Side-chain swaps in a helical minibinder against a Micrococcaceae COQ10 START domain protein

A tryptophan, flanked by an arginine and a phenylalanine, marks one end of a largely helical, nonpolar site on the target, the coenzyme Q-binding protein COQ10 START domain-containing protein from Micrococcaceae. Every structure and binding outcome described here was computed, and none was measured.

Target sequence: MTARLFDLNSSWHLPATPEDVWAIIADIDMSWPKWWPYCSFAAPLVRTEAASNSQEDVLKATTAYLNFKASLGYTLTISIHPTTVITPNEIEFDAGGHLHGTGRVTLRPETNGEATRMDIEWRVRPTQRWMNFLAPIAAPAFTAAHALMMHQGQKGLVNALGK

Starting binder, 71 residues: SMTEDELIEKLEKILKKLGKVMKKAVELFEKMEEDDDGEDKKEEKKEMKKLIKEAQEYIEEVMEILAKIEN

This is the structural model for those sequences.
Amino acid sequence: MTARLFDLNSSWHLPATPEDVWAIIADIDMSWPKWWPYCSFAAPLVRTEAASNSQEDVLKATTAYLNFKASLGYTLTISIHPTTVITPNEIEFDAGGHLHGTGRVTLRPETNGEATRMDIEWRVRPTQRWMNFLAPIAAPAFTAAHALMMHQGQKGLVNALGK
Amino acid sequence: SMTEDELIEKLEKILKKLGKVMKKAVELFEKMEEDDDGEDKKEEKKEMKKLIKEAQEYIEEVMEILAKIEN
């Protein structure tokens, strides 16, 4: 039996240029816990030898381990490993741990480049047996917890942008 | 009508309650996987159905709130 695929999408409107947004979300220390409420590092970054010193190559050599403490009282521990980085527009990444799959973040300019639309896609499957057994309640609970997490993340990023 | 901040606060409270019910359901699931006794499993299945029904009631409230936030 294959675990259920969650295809979760969010769009954030951010009152900053794509370059300003990119500087925060794609920093080489992957410092999402600094602005994303209830997000923390579960372990130190793991970094292999990068092909060059560029931001893009350093990110692709990096794996971050993150805890997201959802309102459900459950902590999701996930790994994030960037696989495609196109500055300042796109990060694709592999996800592992409690969720297995891929994600994609894209930045598109709006309002003559003075604002940014950030689209966030997650295509993941839960890895724990209870999630599959309890899918009738776990699936809608995860969808709701994800929506709240994304709302909190958007507000946190707007605040980090000084807005 | 409720503000977005009031809706978010209400959503957080309901998700916390749902989380407690789900935690009990997960713990019961793990216990059911360990038990070989047919009498214990019958009682555990009855309790599981009760927990799932309780969780579904919270899920209905959550989905109503999410619909309001989307608008």
């Amino acid at each position: 039996m294959t675990a259920r695929l969650f295809d979760l999408n969010s769009s954030w409107h951010l009152p900053a240029t794509p370059e300003d947004v990119w500087a925060i979300i794609a920093d080489i220390d992957m410092s999402w816990p600094k602005w994303w409420p209830y997000c923390s590092f579960a372990a130190p970054l793991v970094r292999t030898e990068a092909a060059s010193n560029s931001q893009e190559d350093v990110l692709k050599a990096t794996t971050a381990y993150l805890n997201f403490k959802a309102s459900l009282g459950y902590t999701l521990t996930i790994s994030i490993h960037p696989t495609t980085v196109i500055t300042p527009n796109e990060i694709e990444f592999d996800a592992g741990g409690h969720l297995h799959g891929t994600g994609r973040v894209t930045l598109r300019p709006e309002t003559n480049g003075e604002a940014t639309r950030m689209d966030i896609e997650w295509r993941v499957r839960p890895t724990q047996r209870w999630m599959n057994f309890l899918a009738p309640i776990a699936a809608p609970a995860f969808t709701a917890a994800h929506a709240l997490m994304m709302h909190q993340g958007q507000k946190g990023l707007v605040n980090a942008l000084g807005k | 009508s409720m503000t977005e901040d009031e809706l978010i606060e209400k959503l957080e409270k309901i998700l916390k309650k749902l989380g407690k019910v789900m935690k009990k359901a997960v713990e019961l699931f793990e216990k059911m996987e360990e038990d070989d006794d047919g009498e214990d499993k019958k009682e555990e299945k009855k309790e599981m159905k009760k927990l799932i029904k309780e969780a579904q009631e919270y899920i209905e409230e959550v989905m109503e709130i999410l619909a309001k936030i989307e608008n």

In the starting model, binder helix 1 ran from the target's H151 and K155, past the loop residues S71 and L72, to R129 and W130. Helix 2 lay along the target's L134, I137, P140 and A144. Each round applied swaps to the binder and was compared with the running best.

Round 1. For F29→W/M63→Y, predicted binding was higher. On helix 1, W29 kept the phenylalanine's contacts with the target's R129, W130 and F133, offering them a broader ring. On helix 2, Y63 still lay against P140 but also reached A144 and hydrogen-bonded to the P140 backbone, which methionine's side chain could not do. Either swap may have contributed, and both were carried forward.

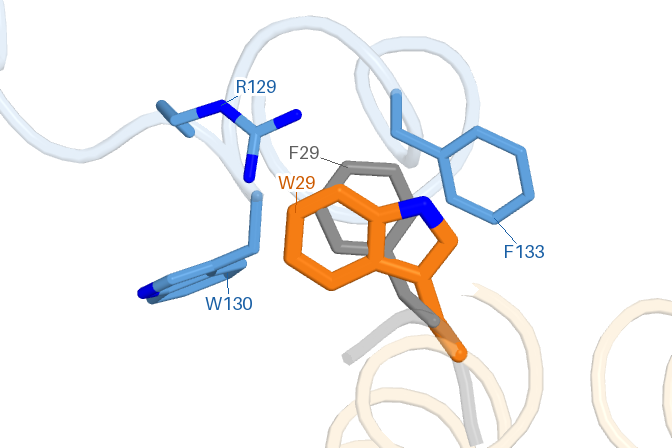
F29→W beside the target's R129, W130 and F133, with the old side chain gray, the new one orange and target residues blue. Only one of the repeated predictions is pictured each time, with dashes for its possible hydrogen bonds; the text counts only contacts that most of the models share.

Round 2. The I8→N/L18→F change, both on helix 1, seemed to hurt predicted binding badly. N8 traded packing against the target's H151 for a hydrogen bond. F18 added I137 to the leucine's partners, L72 and A141, while the binder's M22 lost A138 and A141. The ring may have crowded its neighbor. Neither swap was kept.

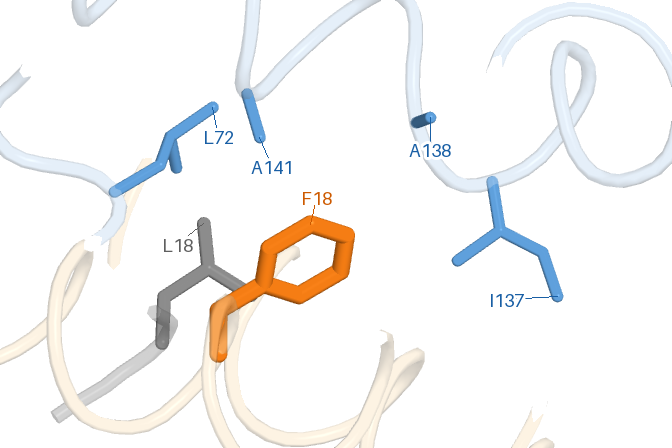
L18→F with the target's L72, I137, A138 and A141.

Round 3. The computed outcome for A25→M/V62→I was a loss. On helix 1, M25 reached the target's L134 and I137, where alanine had only grazed L134. On helix 2, I62 remained as marginal to A144 as valine had been. The binder's Y63 lost its hydrogen bond and its A144 contact, perhaps offsetting the added packing, and the pair was dropped.

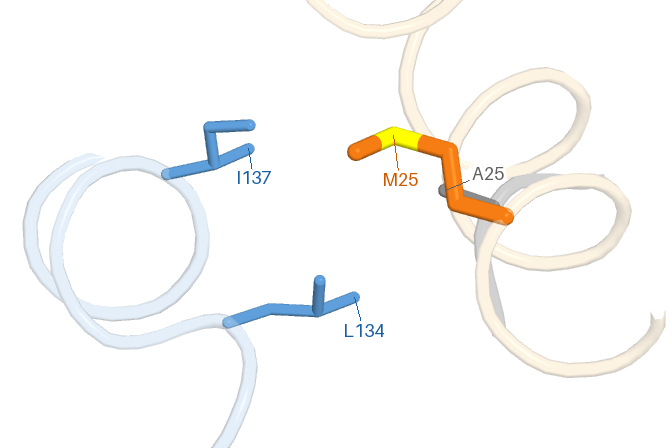
A25→M with the target's L134 and I137.

Round 4. Carrying L18→M/A55→M, the binder was predicted to bind less readily. M18 retained the target's A141 but let go of L72, and M55 on helix 2 met only I137, as alanine had. The binder's Y63 also came away from P140. The flexible methionines apparently fitted less well, and neither was retained.

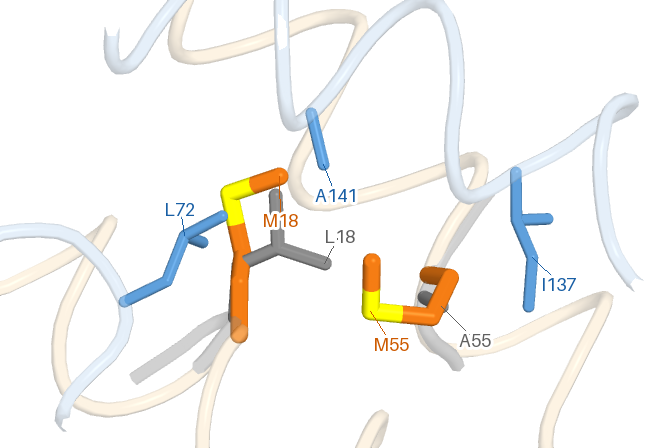
L18→M and A55→M with the target's L72, I137 and A141.

Round 5. Upon K16→F/I59→R, the complex was predicted to form less readily. On helix 1, F16 lay against the target's G73 and made a backbone-to-backbone hydrogen bond with S71, which lysine had only brushed. On helix 2, R59 kept I137 and P140 and bonded to the P136 backbone. Placing a charge on this nonpolar patch may have cost more than the bonds repaid. Both were discarded.

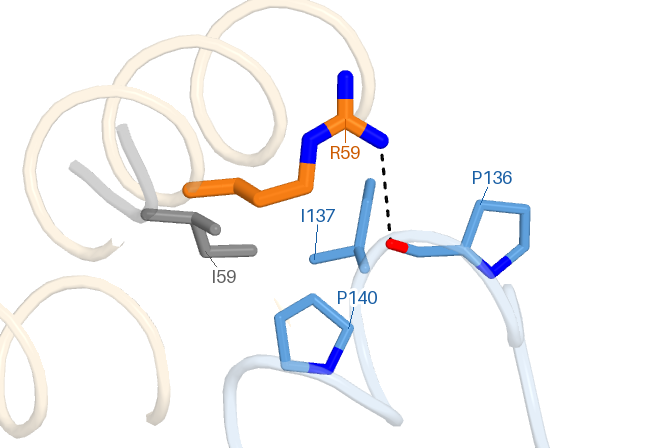
I59→R with the target's P136, I137 and P140.

Round 6. For I52→M/Y63→S, both on helix 2, modelled binding was lower. M52 shifted from the target's I137 to L134, and S63 made no lasting contact. Serine has a hydroxyl but presumably lacked the reach and surface to cover P140 and A144. The running best stood.

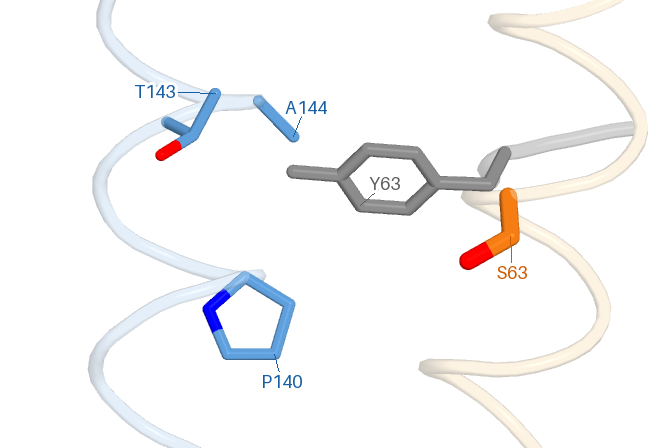
Y63→S with the target's P140, T143 and A144.

Round 7. The G19→K/L66→I change appeared to hurt greatly in the prediction. Glycine on helix 1 had scarcely met the target's L72, whereas K19 extended onto G73 and Y74. On helix 2, I66 kept A144. Farther along, the binder's E12 and L15 lost L148, and I8 lost H151, suggesting that bulk against the loop had shifted helix 1. The swaps were rejected.

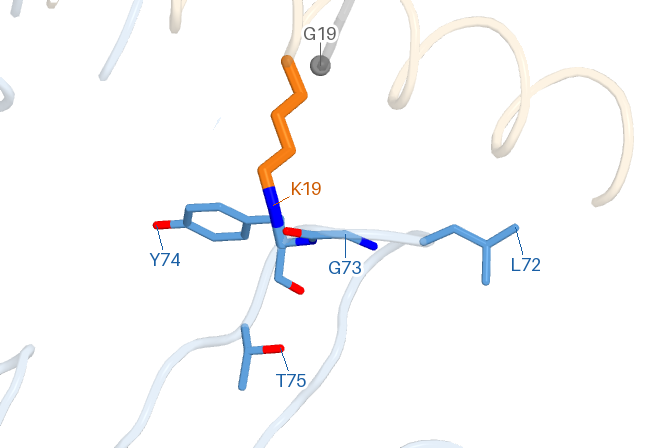
G19→K with the target's L72, G73, Y74 and T75.

Round 8. Against the running best, K23→V/A55→F was a predicted loss. On helix 1, the backbone hydrogen bond from position 23 to the target's Y74 disappeared. F55 moved from the alanine's partner, I137, onto A138 and A141, which the binder's M22 vacated, and L18 also lost A141. The ring seemed to displace existing packing, and the pair was set aside.

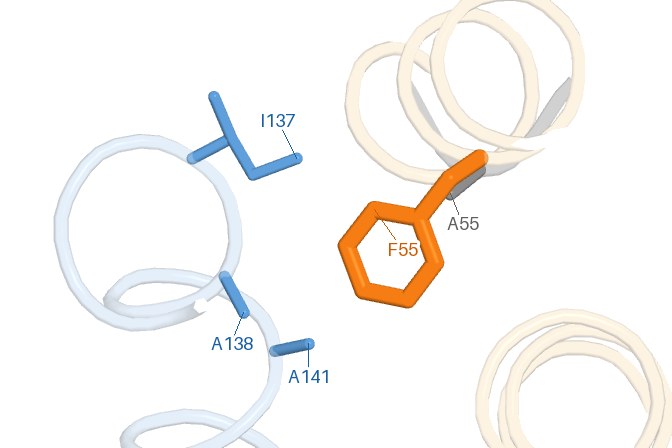
A55→F with the target's I137, A138 and A141.

Round 9. With G19→Y/L66→F, the binder was expected to bind less readily. Y19 covered the target's L72, G73 and Y74, and F66 moved from A144 to A147 and L148. As in round 7, the binder's I8 lost H151 and E12 lost L148. Both rounds were consistent with limited room at position 19, although both also altered position 66. Neither swap was kept.

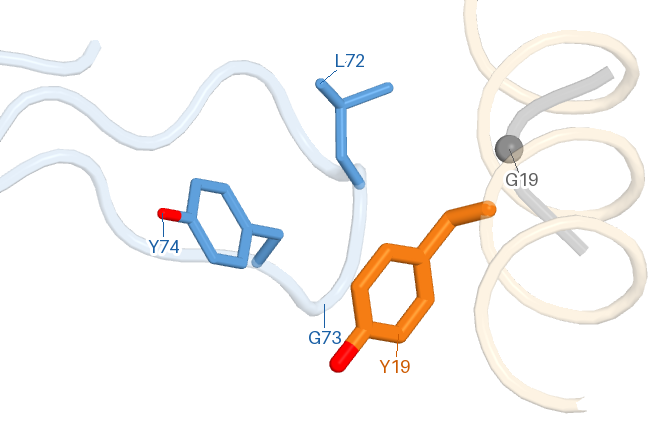
G19→Y with the target's L72, G73 and Y74.

Round 10. Upon L15→M/Y63→M, the modelled complex formed less readily. On helix 1, M15 kept the target's S71, L72 and A144 but exchanged L148 for A145. Restoring methionine at 63 left no persistent contact there, which again suggested that a ring suited the P140 surface. Both were dropped.

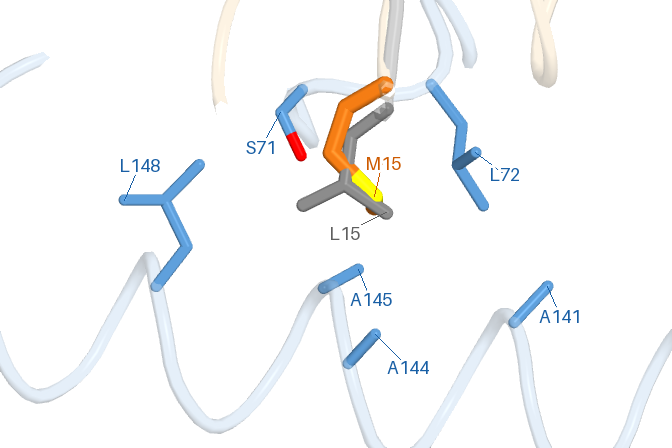
L15→M with the target's S71, L72, A141, A144, A145 and L148.

Round 11. For L18→F/E33→F, predicted binding was much lower. F33, on helix 1, gave up the salt bridge to the target's R129 and found no replacement. F18 kept L72 and A141, but the binder's M22 again lost A138 and A141. A second large loss involving F18 pointed toward that swap without isolating it. The running best was unchanged.

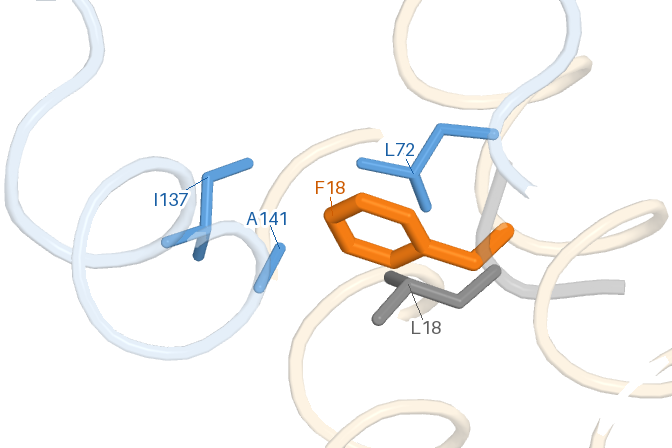
L18→F with the target's L72, I137 and A141.

Round 12. The L11→W/I52→S change seemed to hurt computed binding. On helix 1, W11 rested on the target's A147 and L148, where leucine had only skimmed L148, while the binder's L66 lost A144. S52 still touched I137, but a small polar side chain was probably a poorer partner for it. The pair was not retained.

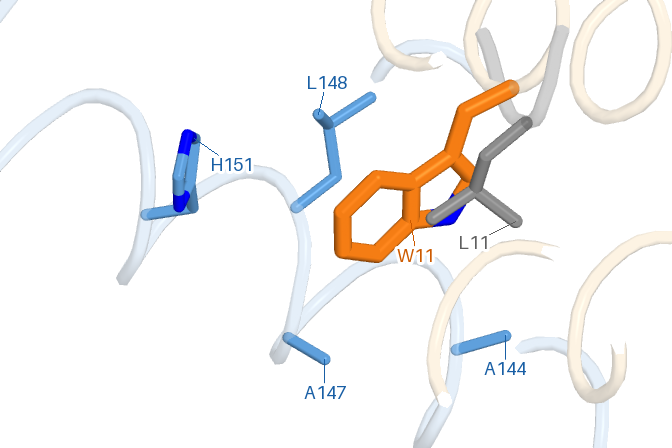
L11→W with the target's A144, A147, L148 and H151.

Round 13. The predicted outcome for L15→I/Y63→F was a large loss. I15 touched the same target residues as leucine: S71, L72, A144 and L148. F63 kept P140 but lost A144 and, lacking a hydroxyl, the hydrogen bond. These modest contact changes did not explain the size of the drop, although isoleucine's branching near the backbone may have fitted poorly. Both were discarded.

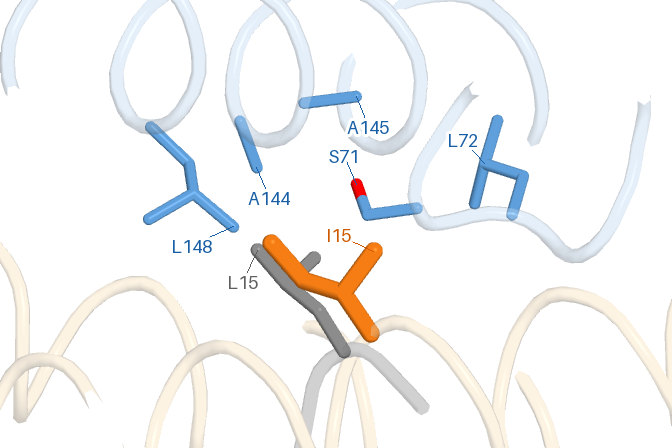
L15→I with the target's S71, L72, A144, A145 and L148.

Round 14. Bearing M22→I/E44→D, the binder was predicted to bind about as before. The shorter I22 kept the target's W130 but not A138 or A141, and position 44 on helix 2 made no lasting contact in either form. The binder's E30 gained a salt bridge to R129, possibly compensating. Losing those alanine contacts was therefore not always costly. The swaps were not adopted.

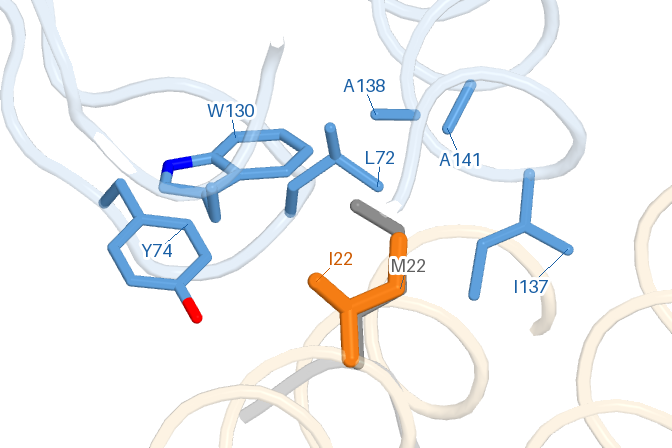
M22→I with the target's L72, Y74, W130, I137, A138 and A141.

Round 15. Upon I8→Y/L18→Y, the complex was computed to form less readily. Y8 preserved contact with the target's L148 and H151. Y18 kept L72 and A141, added I137 and bonded to its backbone, while the binder's M22 again withdrew from A138 and A141. Every replacement of L18 had accompanied a loss, suggesting that leucine's shape suited this spot. Neither swap was kept.

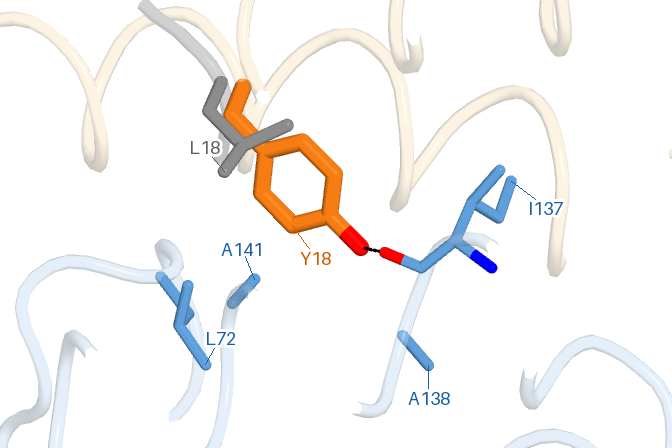
L18→Y with the target's L72, I137, A138 and A141.

Round 16. For E33→L/Y63→F, predicted binding was roughly steady. L33 lost the salt bridge to the target's R129, and F63 covered P140, T143 and A144 without a hydrogen bond. Neither polar interaction appeared essential, which cast more suspicion on F18 in round 11 and I15 in round 13. The running best stood.

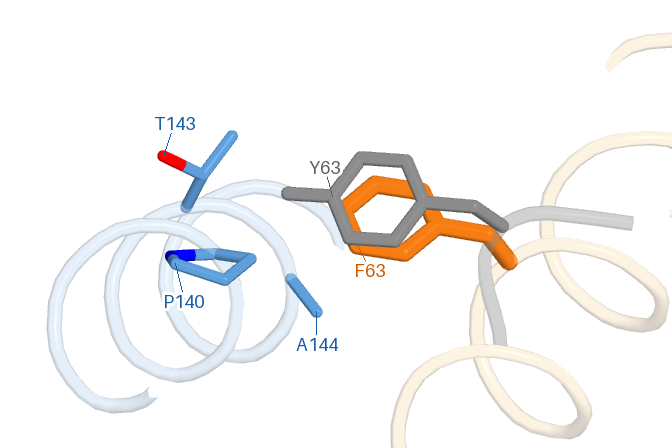
Y63→F with the target's P140, T143 and A144.

Round 17. The E12→Q/E70→L change seemed to help predicted binding. On helix 1, the glutamate had lain against the target's L148 and bonded to Q152, whereas the neutral Q12 bonded to Y38 in a loop. At the end of helix 2, L70 settled against H151, where glutamate had held no contact. The binder's Y63 added a bond to the A144 backbone, although I8 lost H151 and L15 lost L148. Removing charge near a nonpolar surface may have helped, but the swaps were not separated. Both were carried forward.

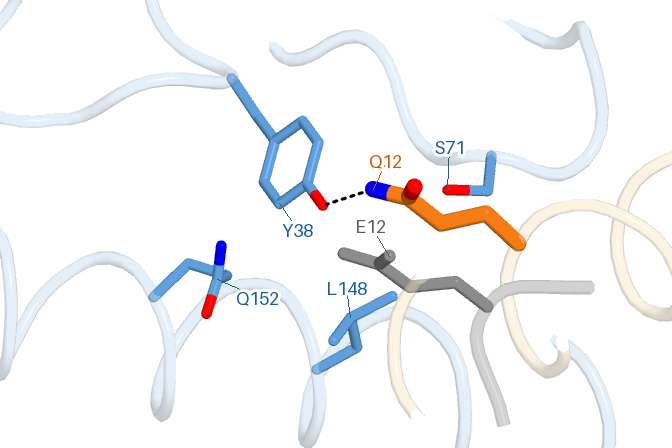
E12→Q with the target's Y38, S71, L148 and Q152.

Round 18. The computed outcome for E44→Y/Q56→R, both on helix 2, was essentially a wash. Y44, like the glutamate, made no lasting target contact. R56 only brushed the target's P136 and I137, much as glutamine had brushed I137. Both positions seemed peripheral, and the swaps were not adopted.

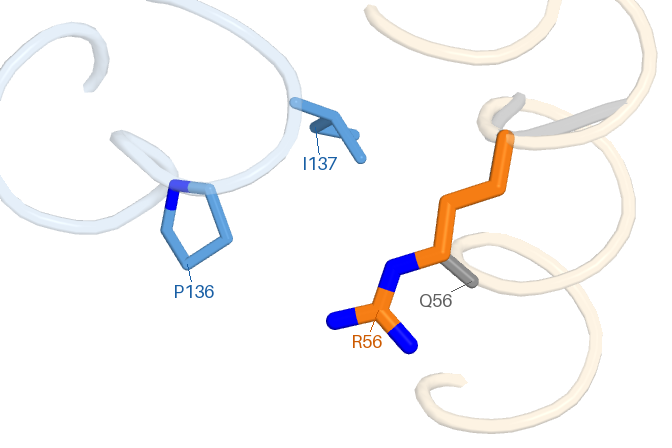
Q56→R with the target's P136 and I137.

The best design overall came from round 17 and carried Q12, W29, Y63 and L70. It was predicted to bind better than the start, with a confidently modelled interface.

Final binder: SMTEDELIEKLQKILKKLGKVMKKAVELWEKMEEDDDGEDKKEEKKEMKKLIKEAQEYIEEVYEILAKILN

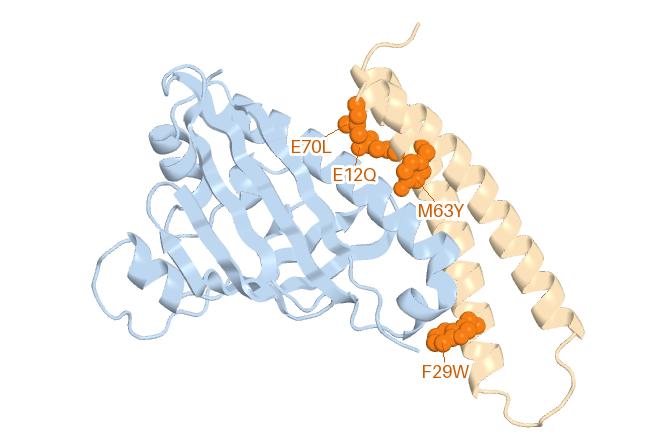
The final complex, with the target pale blue, the binder pale orange and side chains differing from the start as orange spheres.

The predictions favored a closely fitted nonpolar core. On binder helix 1, this meant leucines at 15 and 18 against the target's L72, methionine or isoleucine at 22 on W130, and tryptophan at 29 against R129, W130 and F133. On helix 2, it meant I52, A55 and I59 along the target's I137, an aromatic ring at 63 over P140 and A144, and leucines at 66 and 70 against A144, A147 and H151. Polar contacts lay at the edges, with the binder's E4 and D5 pairing with K155, Q12 with Y38, and the apparently dispensable E33 with R129.

The predictions disfavored rings at binder position 18, bulk at 19 or 55, replacement of L15, charge at 59, and serine or methionine at 63. Because swaps came in pairs, these preferences remain inferences, but added contacts often accompanied weaker predicted binding when existing packing was disturbed.